The starting design is a helical minibinder of 73 residues that lays its second and third helices against a DUF4393 domain-containing protein from Gammaproteobacteria.

Target sequence: MNLTDKRKVMTENNKSLDILGAKPLSESVKTVTEGTVQGVSALLSRICLPAAEEFGFLLKDKVSNWRSNNAAKMAAKANKILEGVPSQEKLSAHPKIAFKAVEDSSWTDDDVVLSLWAGLLVSSCTESGTDESNLIFINLLSQLTSSQVRVLKYACENAQVFIAPSGWIMAGDLIIEAVEIVRITNITDMHQLDRELDHLRQLGIIESGFNIHSTEADITPTALGLQLYVRSQGYVGSPIAFFEMSGPVEVKDPSEVKGRIYQNIFSDEFTPTEE

Starting design: MSETEKQLPKLPEKEQKKFRKFKNFLLGKAKKMLARAEREGKLDDPNDPSIRYAAMYLFENAVVIAMVFERAQ

A model of the two together, with the target as the first chain:
């Protein structure tokens, strides 16, 4: 026992975690962070018992150690995100969604991709446990390479986001040089970059891609791309509210946009990108 | 387009500039998308991504015009 327990100010946070039932939470976190099949089963049993049973059947049929480790990494990330979710004990995921997220994420060991999978699993957790709306995003994410995920993440983290005249979420232009895309993706083959950006365009995640006669790429995220990103961060609310919470983008002109979202086209803070 | 801009003179100059900038942004995006669809021979394909985004930007531009008319009353 820590003798500093007599100093209420400095040691009570550590003691309260030990005393106030942190053991159940601590054991859950420990199980998931150990990166084991048991950690995946523990998480699924908490958020979706039917999916835990389906995962058990999958393991009987020859899931490799590599896939099991990947699922465990994703589950650990999801549990960490859940720690920040209010009243998480009241939330559950639809079995189809929970199982599919675990199954599809098991095919990658990429840390960035697994983080997005973990966010999708968390944002699938609702009070009713019947929300299937993330199925579209699970299917989109399953179709992306790790490089495409990095483009999506970069685009959504760097675009200026605003409310369109009709009330929909929209992004201003985000046009970057090919050298930046090489840096983001670590891909130097320009034919590969071109087809991967065009695939993102065909999926409706970004607006364009490379121009035929330019070394610049237009990676402006679409409303669908922004929503995929938001749900992949574990957020279930309005995408507008999500980007309002992101805080201000660094700006060089004091009259520029405060935060990452404009309330509407009449805001003095709106600064549309021209040309 | 220019006829709509002429109707804007009944609004405060600050609002006129905002509407013009935003309208130009939306139209510029639509033109870029149509130019790409034309280069790819896709102008007749309603499912082409460039056609779909051009339609979206033109729709949003029409909303801006409607908002201008409402405020000018």
């Amino acid at each position: 026992m820590n003798l500093t327990d007599k100093r209420k100010v400095m040691t009570e946070n550590n003691k309260s975690l030990d005393i106030l039932g942190a053991k159940p939470l601590s054991e859950s976190v420990k199980t998931v962070t150990e990166g084991t099949v048991q950690g995946v089963s523990a998480l699924l049993s908490r958020i979706c018992l039917p999916a835990a049973e389906e995962f058990g059947f999958l393991l009987k049929d020859k899931v490799s150690n590599w896939r099991s480790n990947n699922a465990a990494k994703m589950a650990a990330k999801a549990n960490k995100i859940l720690e920040g979710v209010p009243s998480q004990e009241k939330l559950s995921a639809h079995p189809k969604i929970a199982f599919k997220a675990v199954e599809d994420s098991s095919w990658t060991d990429d840390d960035v991709v697994l983080s997005l999978w973990a966010g999708l699993l968390v944002s699938s957790c609702t009070e009713s446990g019947t929300d299937e709306s993330n199925l579209i995003f699970i299917n989109l994410l399953s179709q992306l390479t790790s490089s495409q995920v990095r483009v999506l993440k970069y685009a959504c983290e760097n675009a200026q986001v605003f409310i369109a005249p009709s009330g929909w979420i929209m992004a201003g232009d985000l046009i970057i040089e090919a050298v930046e895309i090489v840096r983001i993706t670590n891909i130097t083959d320009m034919h590969q970059l071109d087809r991967e950006l065009d695939h993102l365009r065909q999926l409706g995640i970004i607006e364009s891609g490379f121009n035929i006669h330019s070394t610049e790429a237009d990676i402006t995220p679409t409303a669908l791309g922004l929503q995929l990103y938001v749900r992949s961060q574990g957020y279930v609310g309005s995408p507008i509210a999500f980007f309002e919470m992101s805080g201000p983008v660094e700006v060089k002109d004091p009259s520029e946009v405060k935060g990452r979202i404009y309330q509407n086209i009449f805001s003095d803070e709106f600064t549309p990108t021209e040309e | 387009m220019s006829e709509t801009e002429k109707q804007l003179p009944k609004l405060p100059e600050k609002e006129q500039k905002k509407f013009r900038k935003f309208k130009n942004f939306l139209l510029g995006k639509a033109k870029k998308m149509l130019a790409r669809a034309e280069r790819e021979g896709k102008l007749d394909d309603p499912n082409d991504p460039s056609i779909r985004y051009a339609a979206m930007y033109l729709f949003e531009n029409a909303v801006v015009i409607a908002m201008v008319f409402e405020r000018a009353q």

All structures here are predicted, and every change in binding is a computational model's judgment of them, not a measurement.

On the binder's helix 2, Lys29 forms salt bridges with the target's Asp173, Glu207 and Asp218, while Arg36 pairs with target Asp198. On helix 3, Tyr57 hydrogen bonds to target Glu207, and Glu60 to target Ser166. The binder's Glu40, Asp48 and Ser50 gather around target Arg201, and nonpolar side chains from both helices cover target Pro165 and Phe266. Each round is compared with the parent, meaning the best design so far.

What happens when the binder's Arg36, on helix 2, changes to Trp?

Prediction: The substitution is disfavored by the calculation. Arginine pairs with target Asp198 and hydrogen bonds to target Ser208. The variant has no reliable modelled placement, but a neutral indole cannot make that salt bridge, which may explain the setback.

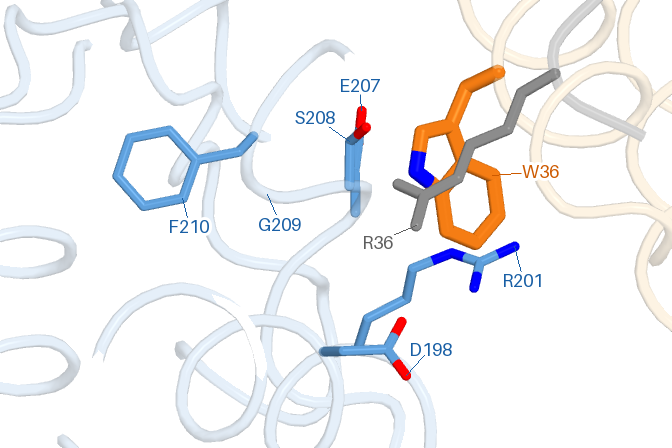
Arg36 to Trp, overlaid on the parent's pose near target Asp198, Arg201 and Ser208, with the old side chain gray, the new one orange and target residues blue. Here and below, any dashes link polar atoms that lie close in one sampled model; a bond that most other predictions lack is treated as absent in the text.

How does the binder fare with Lys32 to His on helix 2 and Met67 to Phe on helix 3?

Prediction: The pair is predicted to diminish binding. Lys32 only grazes target Asp173 and Glu275, whereas Met67 rests on target Pro165 and Phe266. A rigid ring may fit there less easily than flexible methionine, but the new arrangement is uncertain and neither substitution is tested alone.

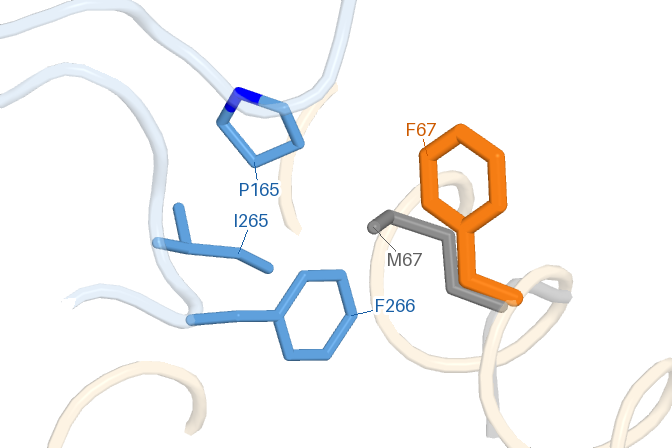
Met67 to Phe, overlaid on the parent's pose beside target Pro165, Ile265 and Phe266.

What about Met33 to His, on the binder's helix 2?

Prediction: The calculation favors it, and His33 joins the parent. Methionine simply lies against target Glu207; histidine keeps that contact and adds a hydrogen bond, so it is plausibly a better partner for a carboxylate. Elsewhere, binder Lys32 gains a salt bridge to target Asp218, and binder Tyr53 now touches Glu207 too.

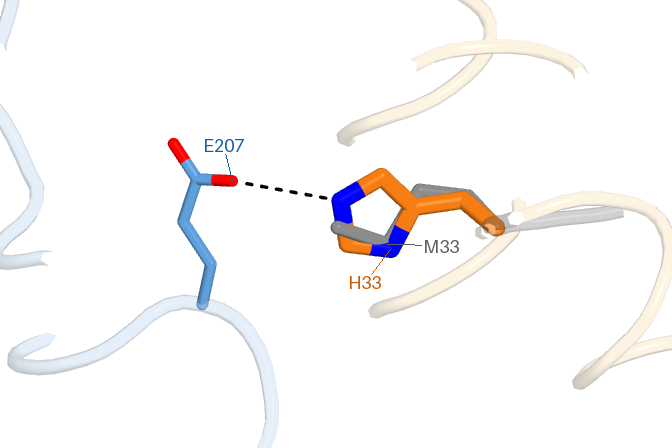
Met33 to His beside target Glu207.

Suppose the binder takes Lys29 to His on helix 2 and Asp48 to Trp in a loop. What follows?

Prediction: Binding is predicted to diminish sharply. In the parent, Lys29 bridges to the target's Asp173, Glu207 and Asp218, and Asp48 to target Arg201. The variant cannot be placed with confidence. Mostly neutral histidine and uncharged tryptophan probably forfeit both sets of attractions, though their shares of the cost are unknown.

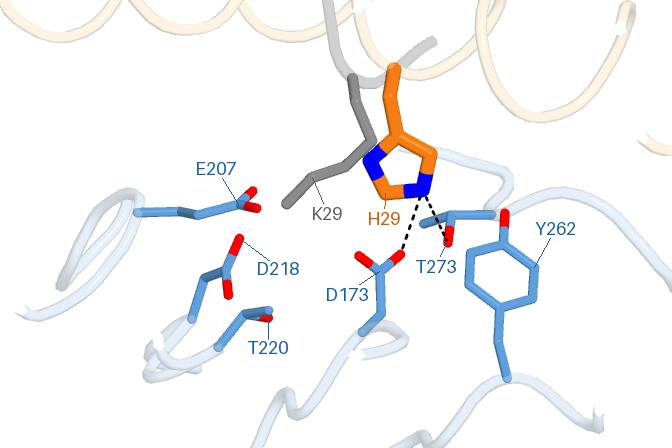
Lys29 to His among target Asp173, Glu207 and Asp218.

Does Phe25 to Ser, on the binder's helix 2, shift the balance?

Prediction: Computed binding is about the same, so the parent stays. The ring only brushes target Phe162, Gly172 and Asp173, and serine makes no lasting contact as the binder shifts position. The ring apparently contributes little in this parent.

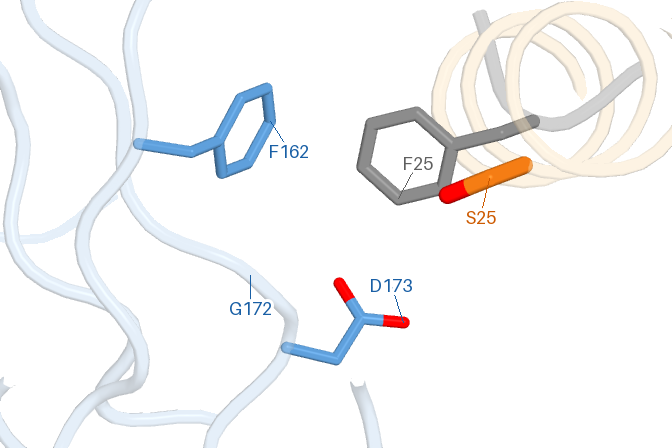
Phe25 to Ser near target Phe162, Gly172 and Asp173.

And Arg71 to Pro, near the end of the binder's helix 3?

Prediction: The calculation is essentially indifferent, and Arg71 is kept. Its contact with target Phe266 disappears in the variant, while binder Lys18 picks up that ring, perhaps in compensation. Proline usually disrupts helices, but so near the chain's end there may be little to disrupt.

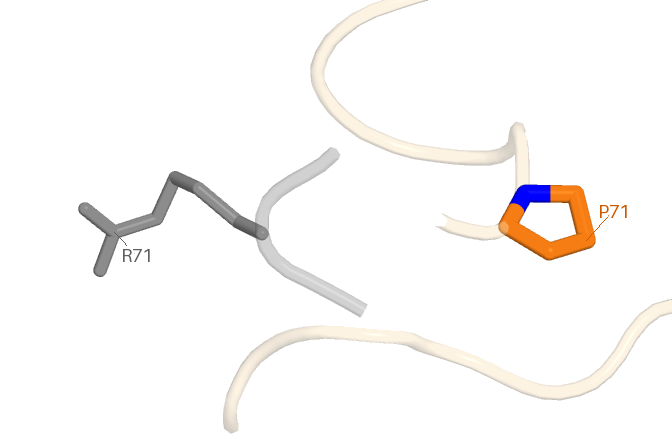
Arg71 to Pro, with the parent overlaid on the variant's pose and no target residue close enough to draw.

What does Lys21 to Arg do on the binder's helix 2?

Prediction: Modelled binding hardly changes, and the parent stands. Lysine lies against target Glu275; in a shifted pose, arginine meets target Pro254 instead, and binder Phe25 settles on target Gly172. This looks like an even trade of contacts.

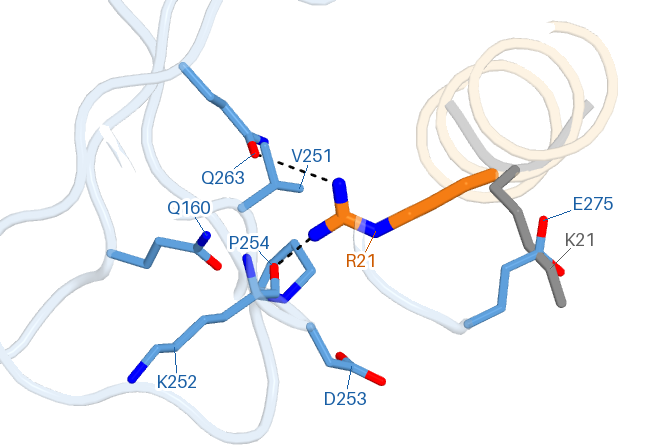
Lys21 to Arg, with target Pro254 and Glu275 among the surrounding residues.

How does the calculation treat the binder's His33 to Lys?

Prediction: It disfavors the substitution. Histidine both touches and hydrogen bonds to target Glu207, and no dependable pose emerges with lysine. Since lysine could in principle pair with glutamate, the inference is that histidine's shape and bonding geometry matter more here than positive charge.

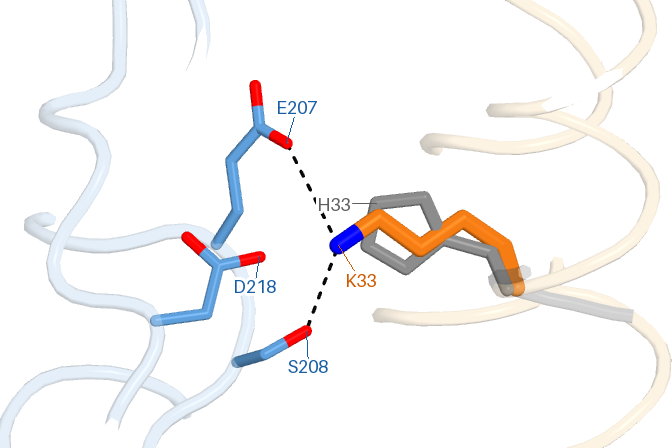
His33 to Lys near target Glu207, Ser208 and Asp218.

What if the binder combines Arg36 to Asn on helix 2 with Glu60 to Leu on helix 3?

Prediction: The combination is strongly disfavored by the calculation. Asparagine lacks the charge and reach that arginine brings to target Asp198. Leucine cannot reproduce glutamate's hydrogen bonds to the backbone and side chain of target Ser166. Either loss could matter, and the variant's own contacts remain unresolved.

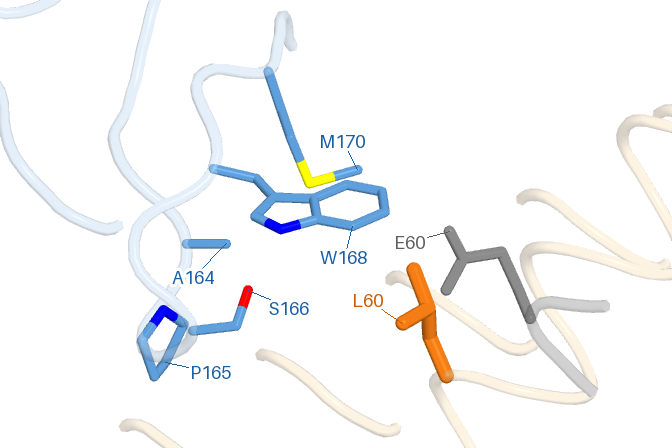
Glu60 to Leu beside target Pro165, Ser166 and Met170.

Where do Tyr53 to Leu and Val64 to Ala, both on the binder's helix 3, lead?

Prediction: Together they are predicted to boost binding greatly, and both pass into the parent. Leu53 keeps tyrosine's contact with target Glu207 but gives up Thr222, while Ala64 still sits on target Pro165. The binder shifts, bringing its Leu26 and Met56 onto target Met170 and its Lys18 onto target Ile265, although its Arg36 loses a hydrogen bond to target Ser208. Smaller side chains may let the helices seat better on this nonpolar surface, but neither substitution can take the credit alone.

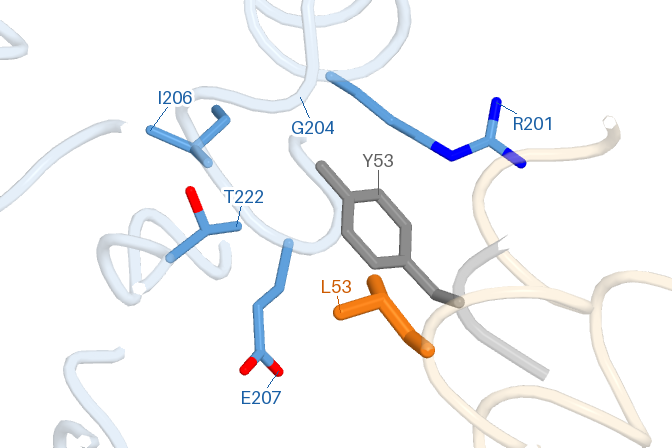
Tyr53 to Leu near target Arg201, Glu207 and Thr222.

What comes of Pro9 to Ala, in the binder's helix 1?

Prediction: This is favored by the calculation, and Ala9 is carried forward. Neither residue holds a contact with the target, so the interface does not explain the gain. Alanine suits a helix better than proline and might steady the binder's own fold.

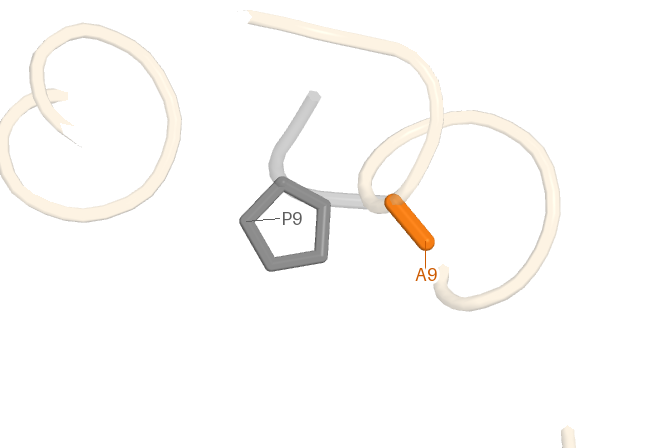
Pro9 to Ala, with no target residue near enough to show.

How does Arg36 to Leu play out on the binder's helix 2?

Prediction: It is predicted to diminish binding. Leucine still leans on target Arg201 and removes the close approach of two positive charges, but it loses the salt bridge to target Asp198 and the hydrogen bond to the backbone of target Ser208. Binder Glu40 also ends up near the like-charged Asp198, and binder Pro49 leaves Arg201. As with tryptophan, nonpolar bulk seems a poor exchange for arginine's polar contacts.

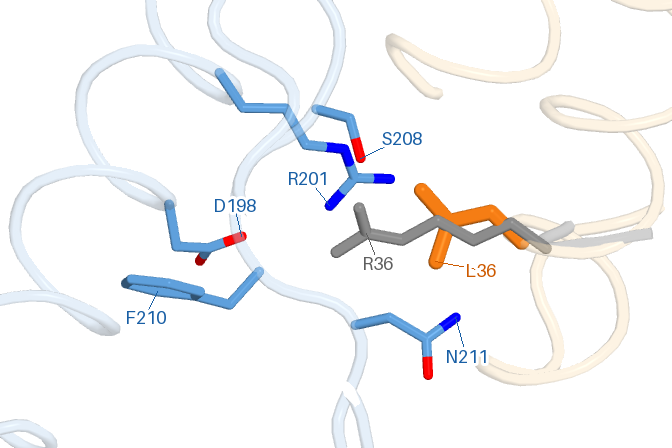
Arg36 to Leu near target Asp198, Arg201 and Ser208.

What is the effect of Lys21 to Tyr together with Glu60 to Met in the binder?

Prediction: The calculation disfavors this pair heavily. Tyr21 reaches target Pro272 and Thr273, whereas this parent's lysine has no regular partner. Met60 lies against target Trp168 and Met170, without glutamate's hydrogen bonds to Ser166. The pose moves: binder Phe22 and Phe25 arrive at target Met170, but binder Met56 leaves it, binder Val63 leaves target Pro165, and binder Lys29 loses target Asp218. Losing the Ser166 anchor would fit both this result and the one with Leu60, though neither round isolates it.

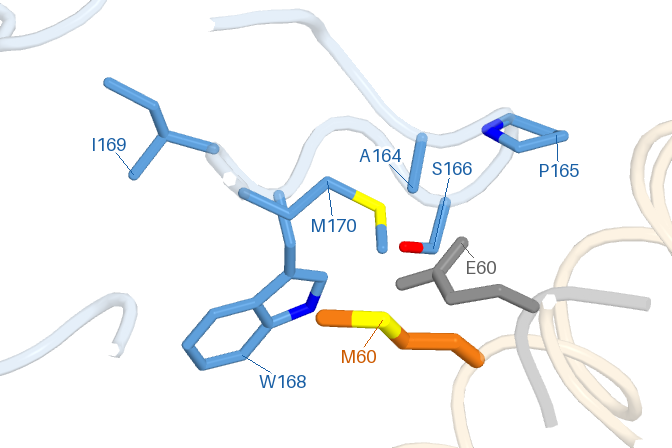
Glu60 to Met beside target Ser166, Trp168 and Met170.

Now take the binder's Lys29 to Tyr and Ala64 to Val. Which way does it go?

Prediction: A large drop in binding is predicted, with no trustworthy pose for the variant. Tyrosine removes the positive charge facing target Asp173, Glu207 and Asp218, and valine restores bulk against target Pro165. The charge loss echoes the round with His29, but valine may also undo some of the earlier reseating.

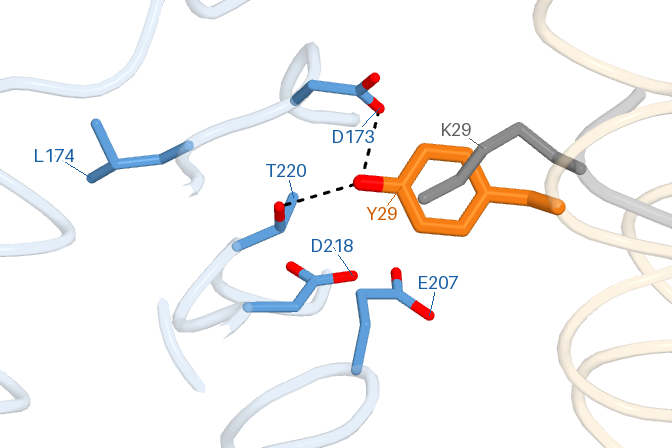
Lys29 to Tyr among target Asp173, Glu207 and Asp218.

What should we expect from Tyr57 to Leu, on the binder's helix 3?

Prediction: The substitution is disfavored by the calculation, so tyrosine stays. It lies across target Met170 and Glu207 and hydrogen bonds to the latter, while leucine scarcely reaches Met170. Binder Met56 and Glu60 also lose Met170, and binder Lys29 loses its bridge to target Asp218, suggesting that the tyrosine helps position its neighbors.

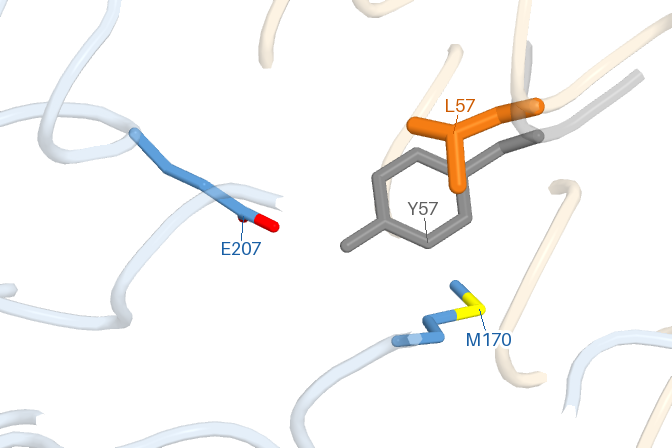
Tyr57 to Leu beside target Met170 and Glu207.

The best design overall carries Pro9 to Ala, Met33 to His, Tyr53 to Leu and Val64 to Ala. The calculation strongly favors it over the start, and its interface is modelled with confidence.

Final design: MSETEKQLAKLPEKEQKKFRKFKNFLLGKAKKHLARAEREGKLDDPNDPSIRLAAMYLFENAVAIAMVFERAQ

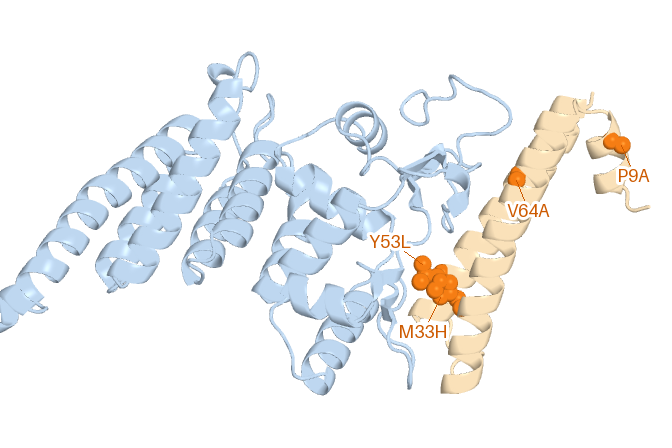
The whole final complex, with the target pale blue, the binder pale orange and the side chains that differ from the start as orange spheres.

So what does this target want from a binder? Facing the target's acidic Asp173, Glu207 and Asp218, the predictions favor lysine at binder position 29, with His33 and Tyr57 as hydrogen-bonding rings for Glu207. They also favor binder Arg36 for target Asp198 and Ser208, and binder Glu60 for target Ser166. The evidence for positions 29 and 60 comes only from paired substitutions.

Around those polar anchors, the predictions favor nonpolar packing on target Met170 and Pro165, with the smaller Leu53 and Ala64 as a pair on the binder, and alanine at position 9 away from the interface. Binder positions 21, 25 and 71 tolerate the single substitutions tried. The changes to avoid, by these predictions, are trading the charged anchors for neutral side chains, shortening Tyr57 to leucine, and putting lysine in place of His33.